Target, a bacterial thioesterase domain-containing protein: MTQPFCFRFRVRYNECDAQQVVFNARYGDYVDIAMTEFFRALGCDYNSILAQGLDNQVVKLTTEWQSSARFDDVLEVFVSAVHLGNTSFTLEADIRHADEARAIATSQAVYVMMTTEPFEKTPVPDWLREKLQAGAPGVVIDQSGRR

Starting binder, a nanobody of 126 residues: QVQLVESGGGPVEAGGSLRLSCAASGRTSRVFTMAWFRQAPGKEREFLSVLRVFSGISSIADSVKGRFTMSRDPAKITVYLQMNGLKPEDTAVYYCAALYSLPYKLEKSDEAYADWGQGTQVTVSS

In silico complex, binder last:
């Protein structure tokens, strides 16, 4: 099994409008949560990055929707790197319905690498570049309540 | 495993255009990468184009850049190859292939692809 990193979750009631459709703005939360777990799966969770005097900051988030998600749907967020620049990198989140062959949304998040003291742009470290290129294939973080 | 069916091939005069389609069926929720290859008689299989199915980020071989364009249907696992300015040298069987992984560098080696269509013949007459 060589699929990209997968974060799986169940849509909750408070994430939806009166027609039980997920609010578009809520997808930013889904992406942020999935990216957090992706970095953890790479062995470079946020606190460990900070401990090295580094920080990564989202400077652009773009989301395109292909269909709606509804209350109680199980969604899968596949995360992979699509671009590695000198001081920046781009991750893609591909959001699908877990039970149907149905695309929900695609997001791209642009990160800029910063030092923390002083607060300045810095090149993406080689060790992080290598982890981002490898990704975390086959890892599934399942928070849907299903097996 | 997905099943891939290419269509849209056939005879065409030099300078003409064709649009190939590749429809995936079966376990399509696990397809992340799709590609076009071709094989002319007596030659090795040649990479033409590859894309990430859901974002559409793609790469195309230099030999066909400017004439061929790969695209996909964002709602389903279907990819297309638009071929313009066709030449007799483009005569070949055209294949669609699927990959269940998503490597950082888009995969151009035919050996990496898991599932293949049976191909569609394109014949360009002068």

The site lay mainly on the target's strands, at E76–L84, E92–H97 and A103–Q108, bordered by the N-terminal residues and helical Q133. The nanobody, numbered sequentially here, met it with all three CDR loops. Structures and effects on binding alike were computed, not measured. Each candidate carried one change to the parent, the best design up to that point.

## Candidate 1: position 32

With F to I at position 32, predicted affinity fell far below the parent's. In CDR1, F32 had rested against target Q3, P4, F78 and R96. Isoleucine gave no reliable pose, suggesting that a branched aliphatic group could not replace the broad ring.

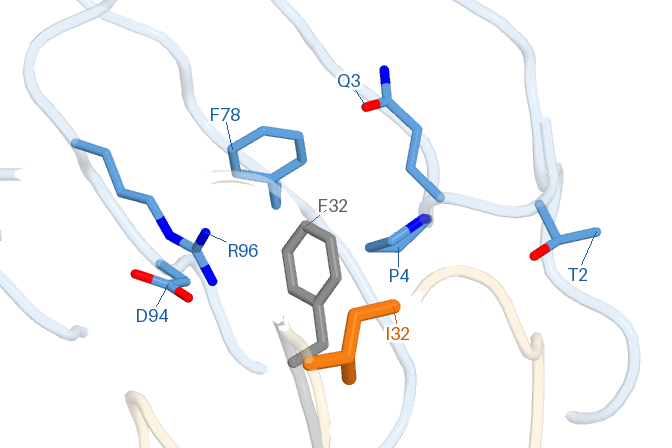
F to I at position 32, overlaid on the parent's pose near target P4, F78 and R96, with the old side chain gray, the new orange and target residues blue. Dashes in these pictures mark polar contacts in a single prediction; the description keeps to bonds found in a majority of the models.

## Candidate 2: position 55

S to D at position 55 was predicted to impair binding severely. The CDR2 serine had hydrogen-bonded to target E92, whereas the aspartate variant could not be placed with confidence. Extra bulk and a negative charge beside that glutamate may both have hurt.

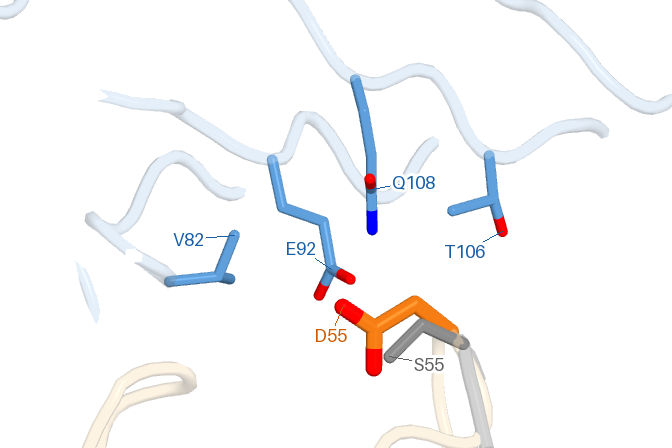
S to D at position 55, overlaid on the parent's pose near target E92, T106 and Q108.

## Candidate 3: position 29

Given S to N at position 29, the modelled hold on the target tightened. This CDR1 residue kept its backbone hydrogen bond to target R96, and added a hydrogen bond to the backbone of target A98 and packing against target A101. The longer amide apparently reached a loop that serine could not. This candidate became the parent.

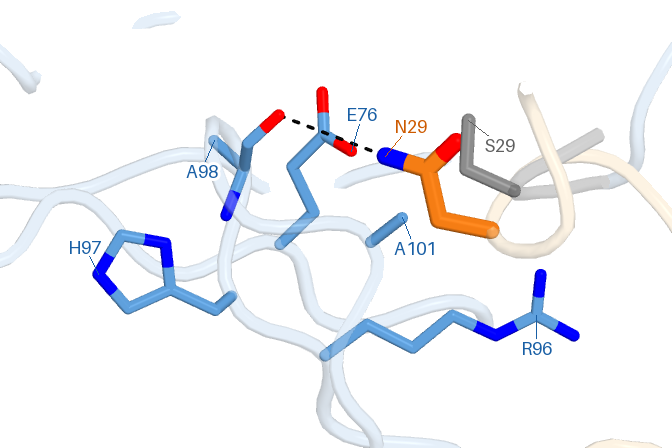
S to N at position 29, with target R96, A98 and A101.

## Candidate 4: position 104

For Y to F at position 104, predicted affinity stayed about level, and the parent was retained. The CDR3 ring still lay against target A81, V82, H83, L84 and Q133. The hydrogen bond to the L84 backbone disappeared with the hydroxyl, and binder N29 lost its bond to A98, yet neither seemed essential.

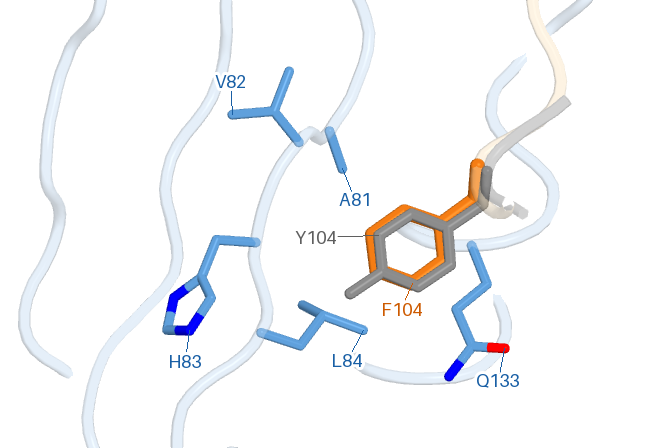
Y to F at position 104, with target A81–L84 and Q133.

## Candidate 5: position 54

F to M at position 54 improved modelled binding. In CDR2, phenylalanine had touched target D94, R96 and A103; methionine gave up R96 but reached A105 and T106. Its flexible chain probably followed the strand surface better. Binder F32 also exchanged target Q3 for D94, and binder L102 gained target S80. The change was carried forward.

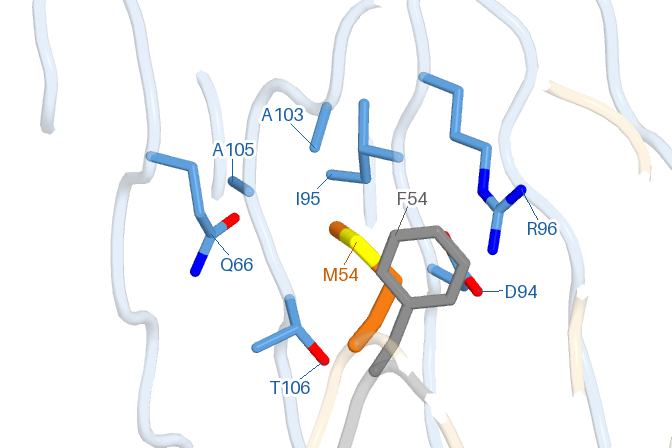
F to M at position 54, with target D94, R96, A103, A105 and T106.

## Candidate 6: position 52

With R to K at position 52, the predicted hold loosened. The CDR2 arginine had formed a salt bridge with target E92, hydrogen-bonded to S80 and leaned on V82. Lysine only grazed this patch, and binder M54 lost target A105 and T106. Positive charge evidently did not suffice without the reach and spread of the guanidinium group.

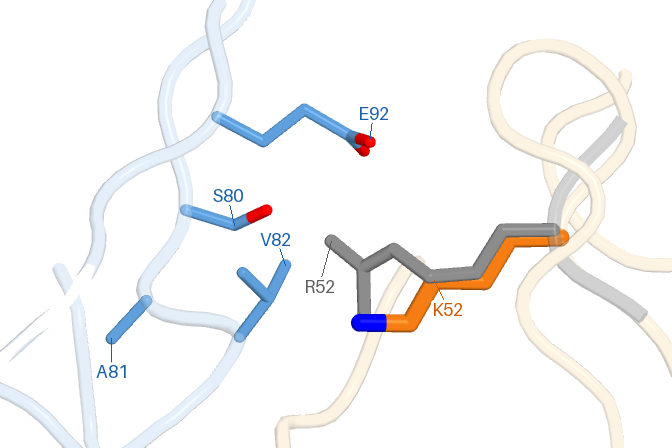
R to K at position 52, with target S80, V82 and E92.

## Candidate 7: position 104

When Y to F at position 104 was tried on the parent carrying M54, computed affinity again stayed about level. The ring kept its packing without the bond to target L84, while binder R30 picked up target F78. Tyrosine remained in the parent.

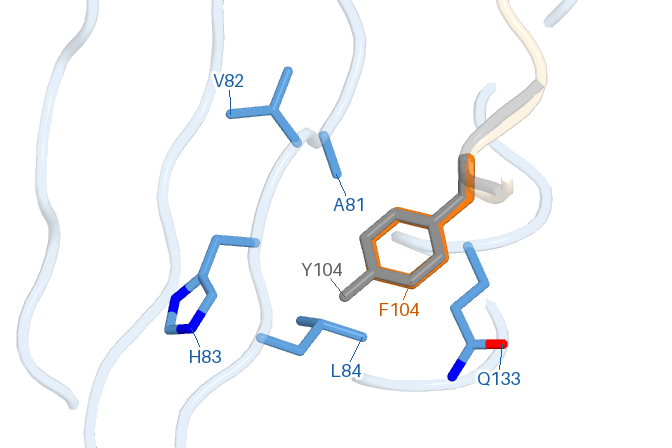
Y to F at position 104, beside target A81–L84 and Q133.

## Candidate 8: position 30

R to Q at position 30 was expected to impair binding. The CDR1 arginine had made a salt bridge with target E76 and a hydrogen bond to Q3; neutral glutamine merely brushed R96. Those interactions apparently outweighed any repulsion between the arginine and nearby target R8.

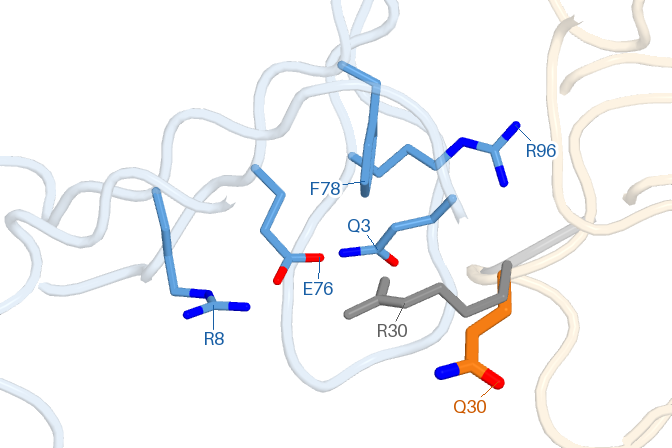
R to Q at position 30, with target Q3, R8, E76 and R96.

## Candidate 9: position 31

Once V to G at position 31 was present, the modelled hold loosened sharply. The backbone hydrogen bond to target R96 was lost, as were the bonds from binder N29 to target A98 and binder R30 to target Q3. Glycine can make the same backbone bond, so the likely cause was a more flexible CDR1.

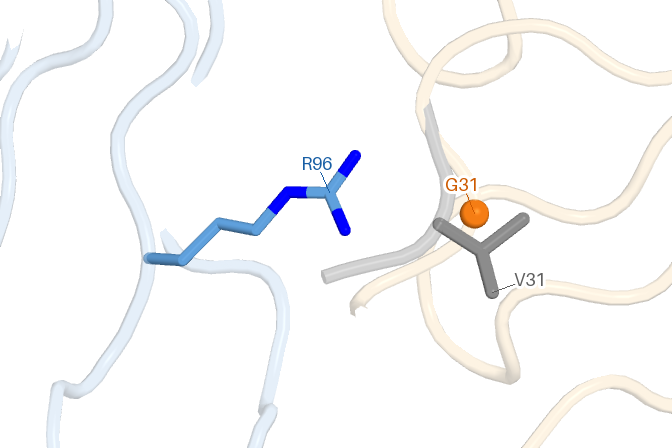
V to G at position 31, with target R96.

## Candidate 10: position 55

For S to G at position 55, predicted affinity dropped steeply. Without the hydroxyl, the hydrogen bond to target E92 vanished, leaving only glancing contact with E92 and T106. As neither charge nor bulk was added, the serine itself appeared to contribute.

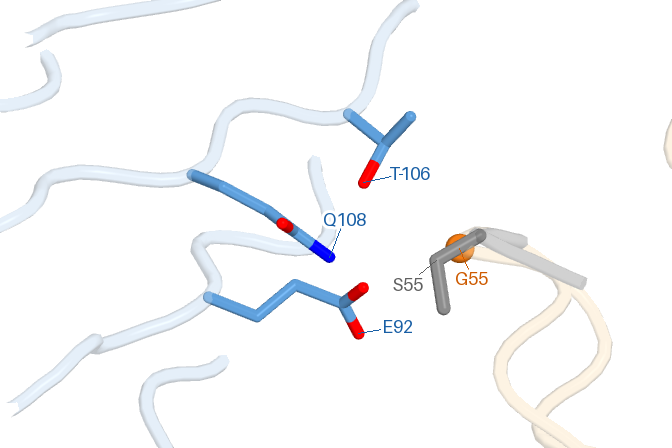
S to G at position 55, with target E92, T106 and Q108.

## Candidate 11: position 114

A to H at position 114 made little difference to computed binding and was not kept. The CDR3 alanine had no consistent contact with the target. Histidine reached target M1, but this extra touch on the chain's end seemed to offer little.

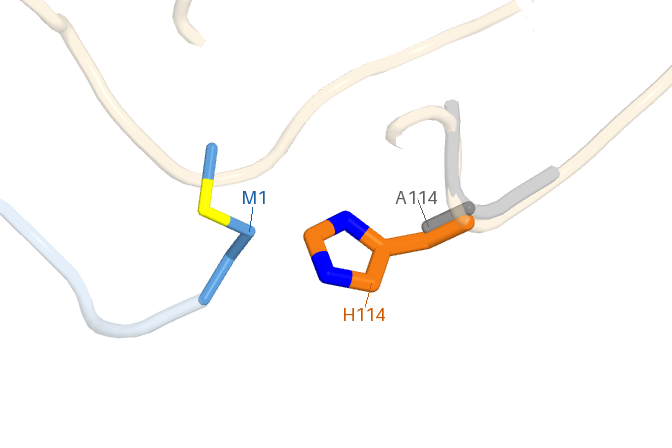
A to H at position 114, with target M1.

## Candidate 12: position 54

With M to I at position 54, the expected hold weakened. Isoleucine kept target D94 and T106 and touched R96, but lost A103 and A105; binder F32, L99 and L102 also shed contacts. Together with the earlier phenylalanine, this suggested that a long, unbranched chain mattered more than hydrophobicity alone.

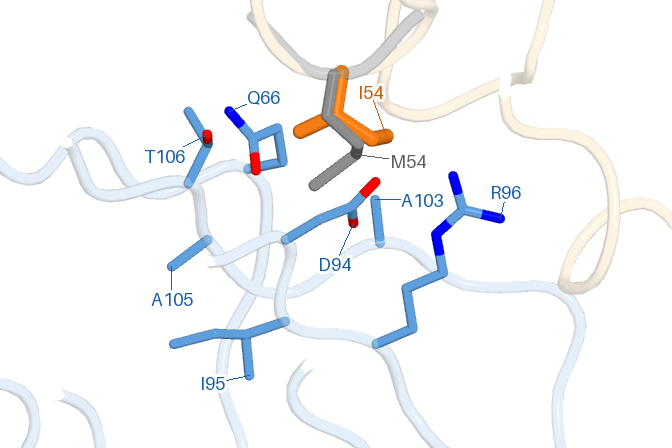
M to I at position 54, with target D94, R96, A103, A105 and T106.

## Candidate 13: position 32

For F to L at position 32, modelled affinity fell greatly. The ring had covered target P4, F78, D94 and R96, and leucine, like isoleucine, yielded no dependable pose. Moving the branch point had not helped, which pointed to a need for the flat aromatic face.

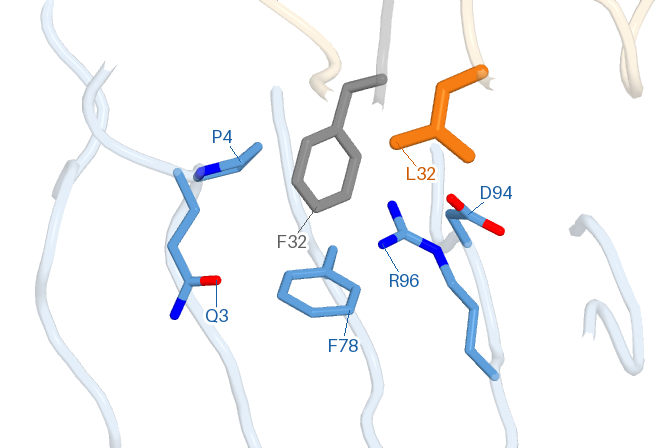
F to L at position 32, with target P4, F78, D94 and R96.

## Candidate 14: position 104

Y to V at position 104 was predicted to damage binding badly. Valine still touched target A81 and Q133 but lost V82, H83 and L84, and binder N29 lost its bond to target A98. Since phenylalanine had been tolerated, the ring's coverage was probably what counted.

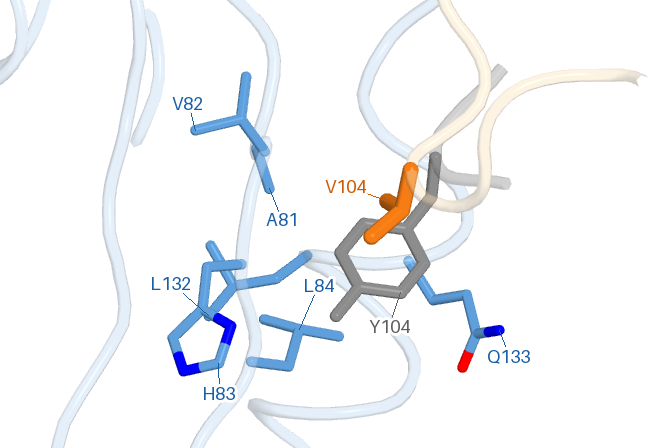
Y to V at position 104, with target A81–L84 and Q133.

## Candidate 15: position 102

Given L to F at position 102, the computed hold became far looser. Both side chains at this CDR3 position packed against target P4 and S80. Binder F32 lost target D94 and binder L99 lost target M1, while binder N29 gained target A101. The larger ring may have displaced its neighbours, but the contacts did not explain so large a loss.

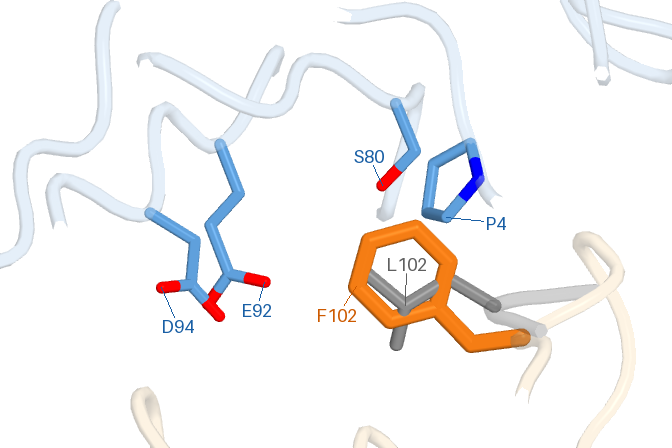
L to F at position 102, with target P4 and S80.

## Candidate 16: position 55

For S to N at position 55, predicted affinity fell a long way. Asparagine still hydrogen-bonded to target E92 and also pressed against it, but binder M54 lost target A105 and T106, and binder F32 lost D94. Taken with aspartate and glycine, this implied that the position needed both a hydrogen-bond donor and a small size.

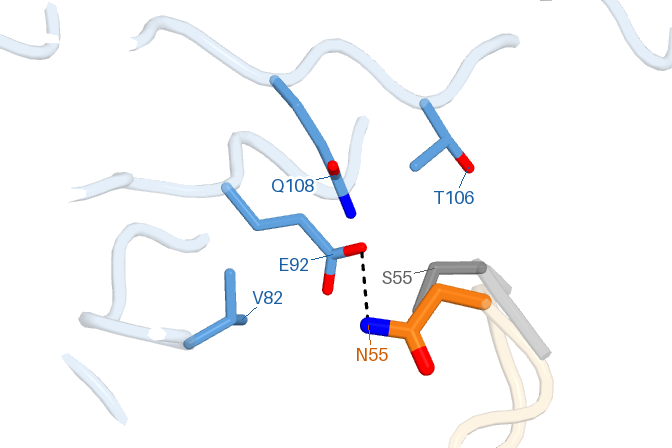
S to N at position 55, with target E92, T106 and Q108.

## Candidate 17: position 101

S to A at position 101 improved predicted binding, giving a new parent. The CDR3 serine had only skimmed target M1, T2 and P4, whereas alanine packed against M1. Binder P103 also gained M1 and binder R30 gained target F78, although binder L102 lost target S80. A methyl group plausibly suited the nonpolar methionine better than a hydroxyl.

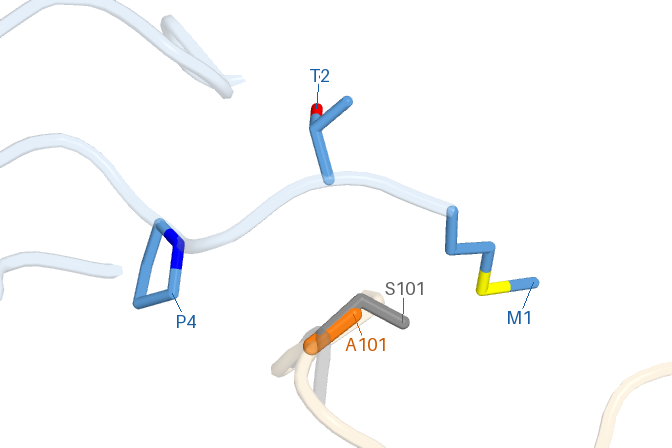
S to A at position 101, with target M1, T2 and P4.

## Candidate 18: position 103

With P to V at position 103, the modelled hold slackened greatly. Proline had lain against target M1, but valine made no lasting contact, and binder R30 and F32 lost target F78 and D94, respectively. Proline's constrained backbone may have kept CDR3 in shape.

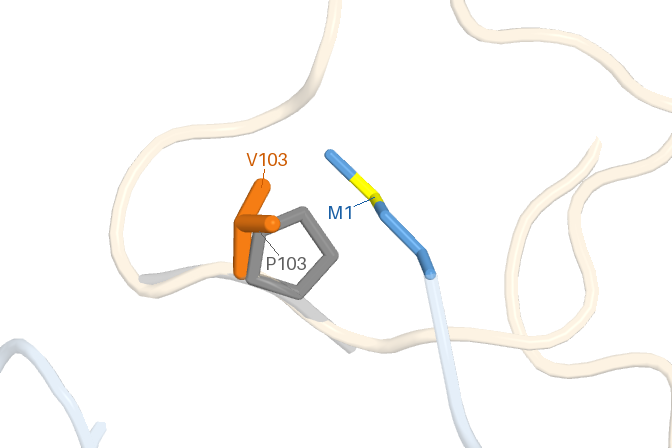
P to V at position 103, with target M1.

## What the predictions favored

The best design was candidate 17, which combined S to N at position 29, F to M at position 54 and S to A at position 101. Its interface was modelled with confidence, and its predicted binding was far better than the starting design's.

Final sequence: QVQLVESGGGPVEAGGSLRLSCAASGRTNRVFTMAWFRQAPGKEREFLSVLRVMSGISSIADSVKGRFTMSRDPAKITVYLQMNGLKPEDTAVYYCAALYALPYKLEKSDEAYADWGQGTQVTVSS

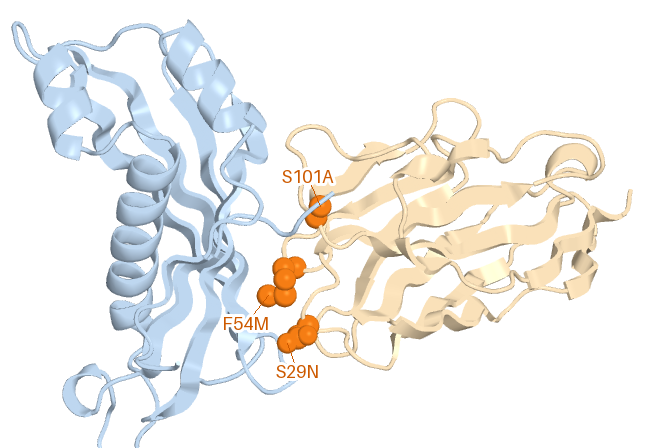
The final complex, with the target pale blue, the binder pale orange and the side chains that differ from the start as orange spheres.

The predictions favored aromatic rings at binder position 32, over target P4, F78 and R96, and at position 104, along target A81–L84, where the hydroxyl was dispensable. Target E76 and E92 were best met by arginines at positions 30 and 52, with a small serine at 55 also bonding to E92. Asparagine at 29 suited the target's loop at A98, methionine at 54 its strand at A103–T106, and alanine at 101 its M1.

Binder V31 and P103 were worth preserving, probably for loop shape, as was leucine rather than a larger ring at 102. The changes to avoid were aliphatic replacements for the rings at 32 and 104, shorter substitutes for the arginines, glycine at 31 or 55, larger side chains at 55, and branching at 54.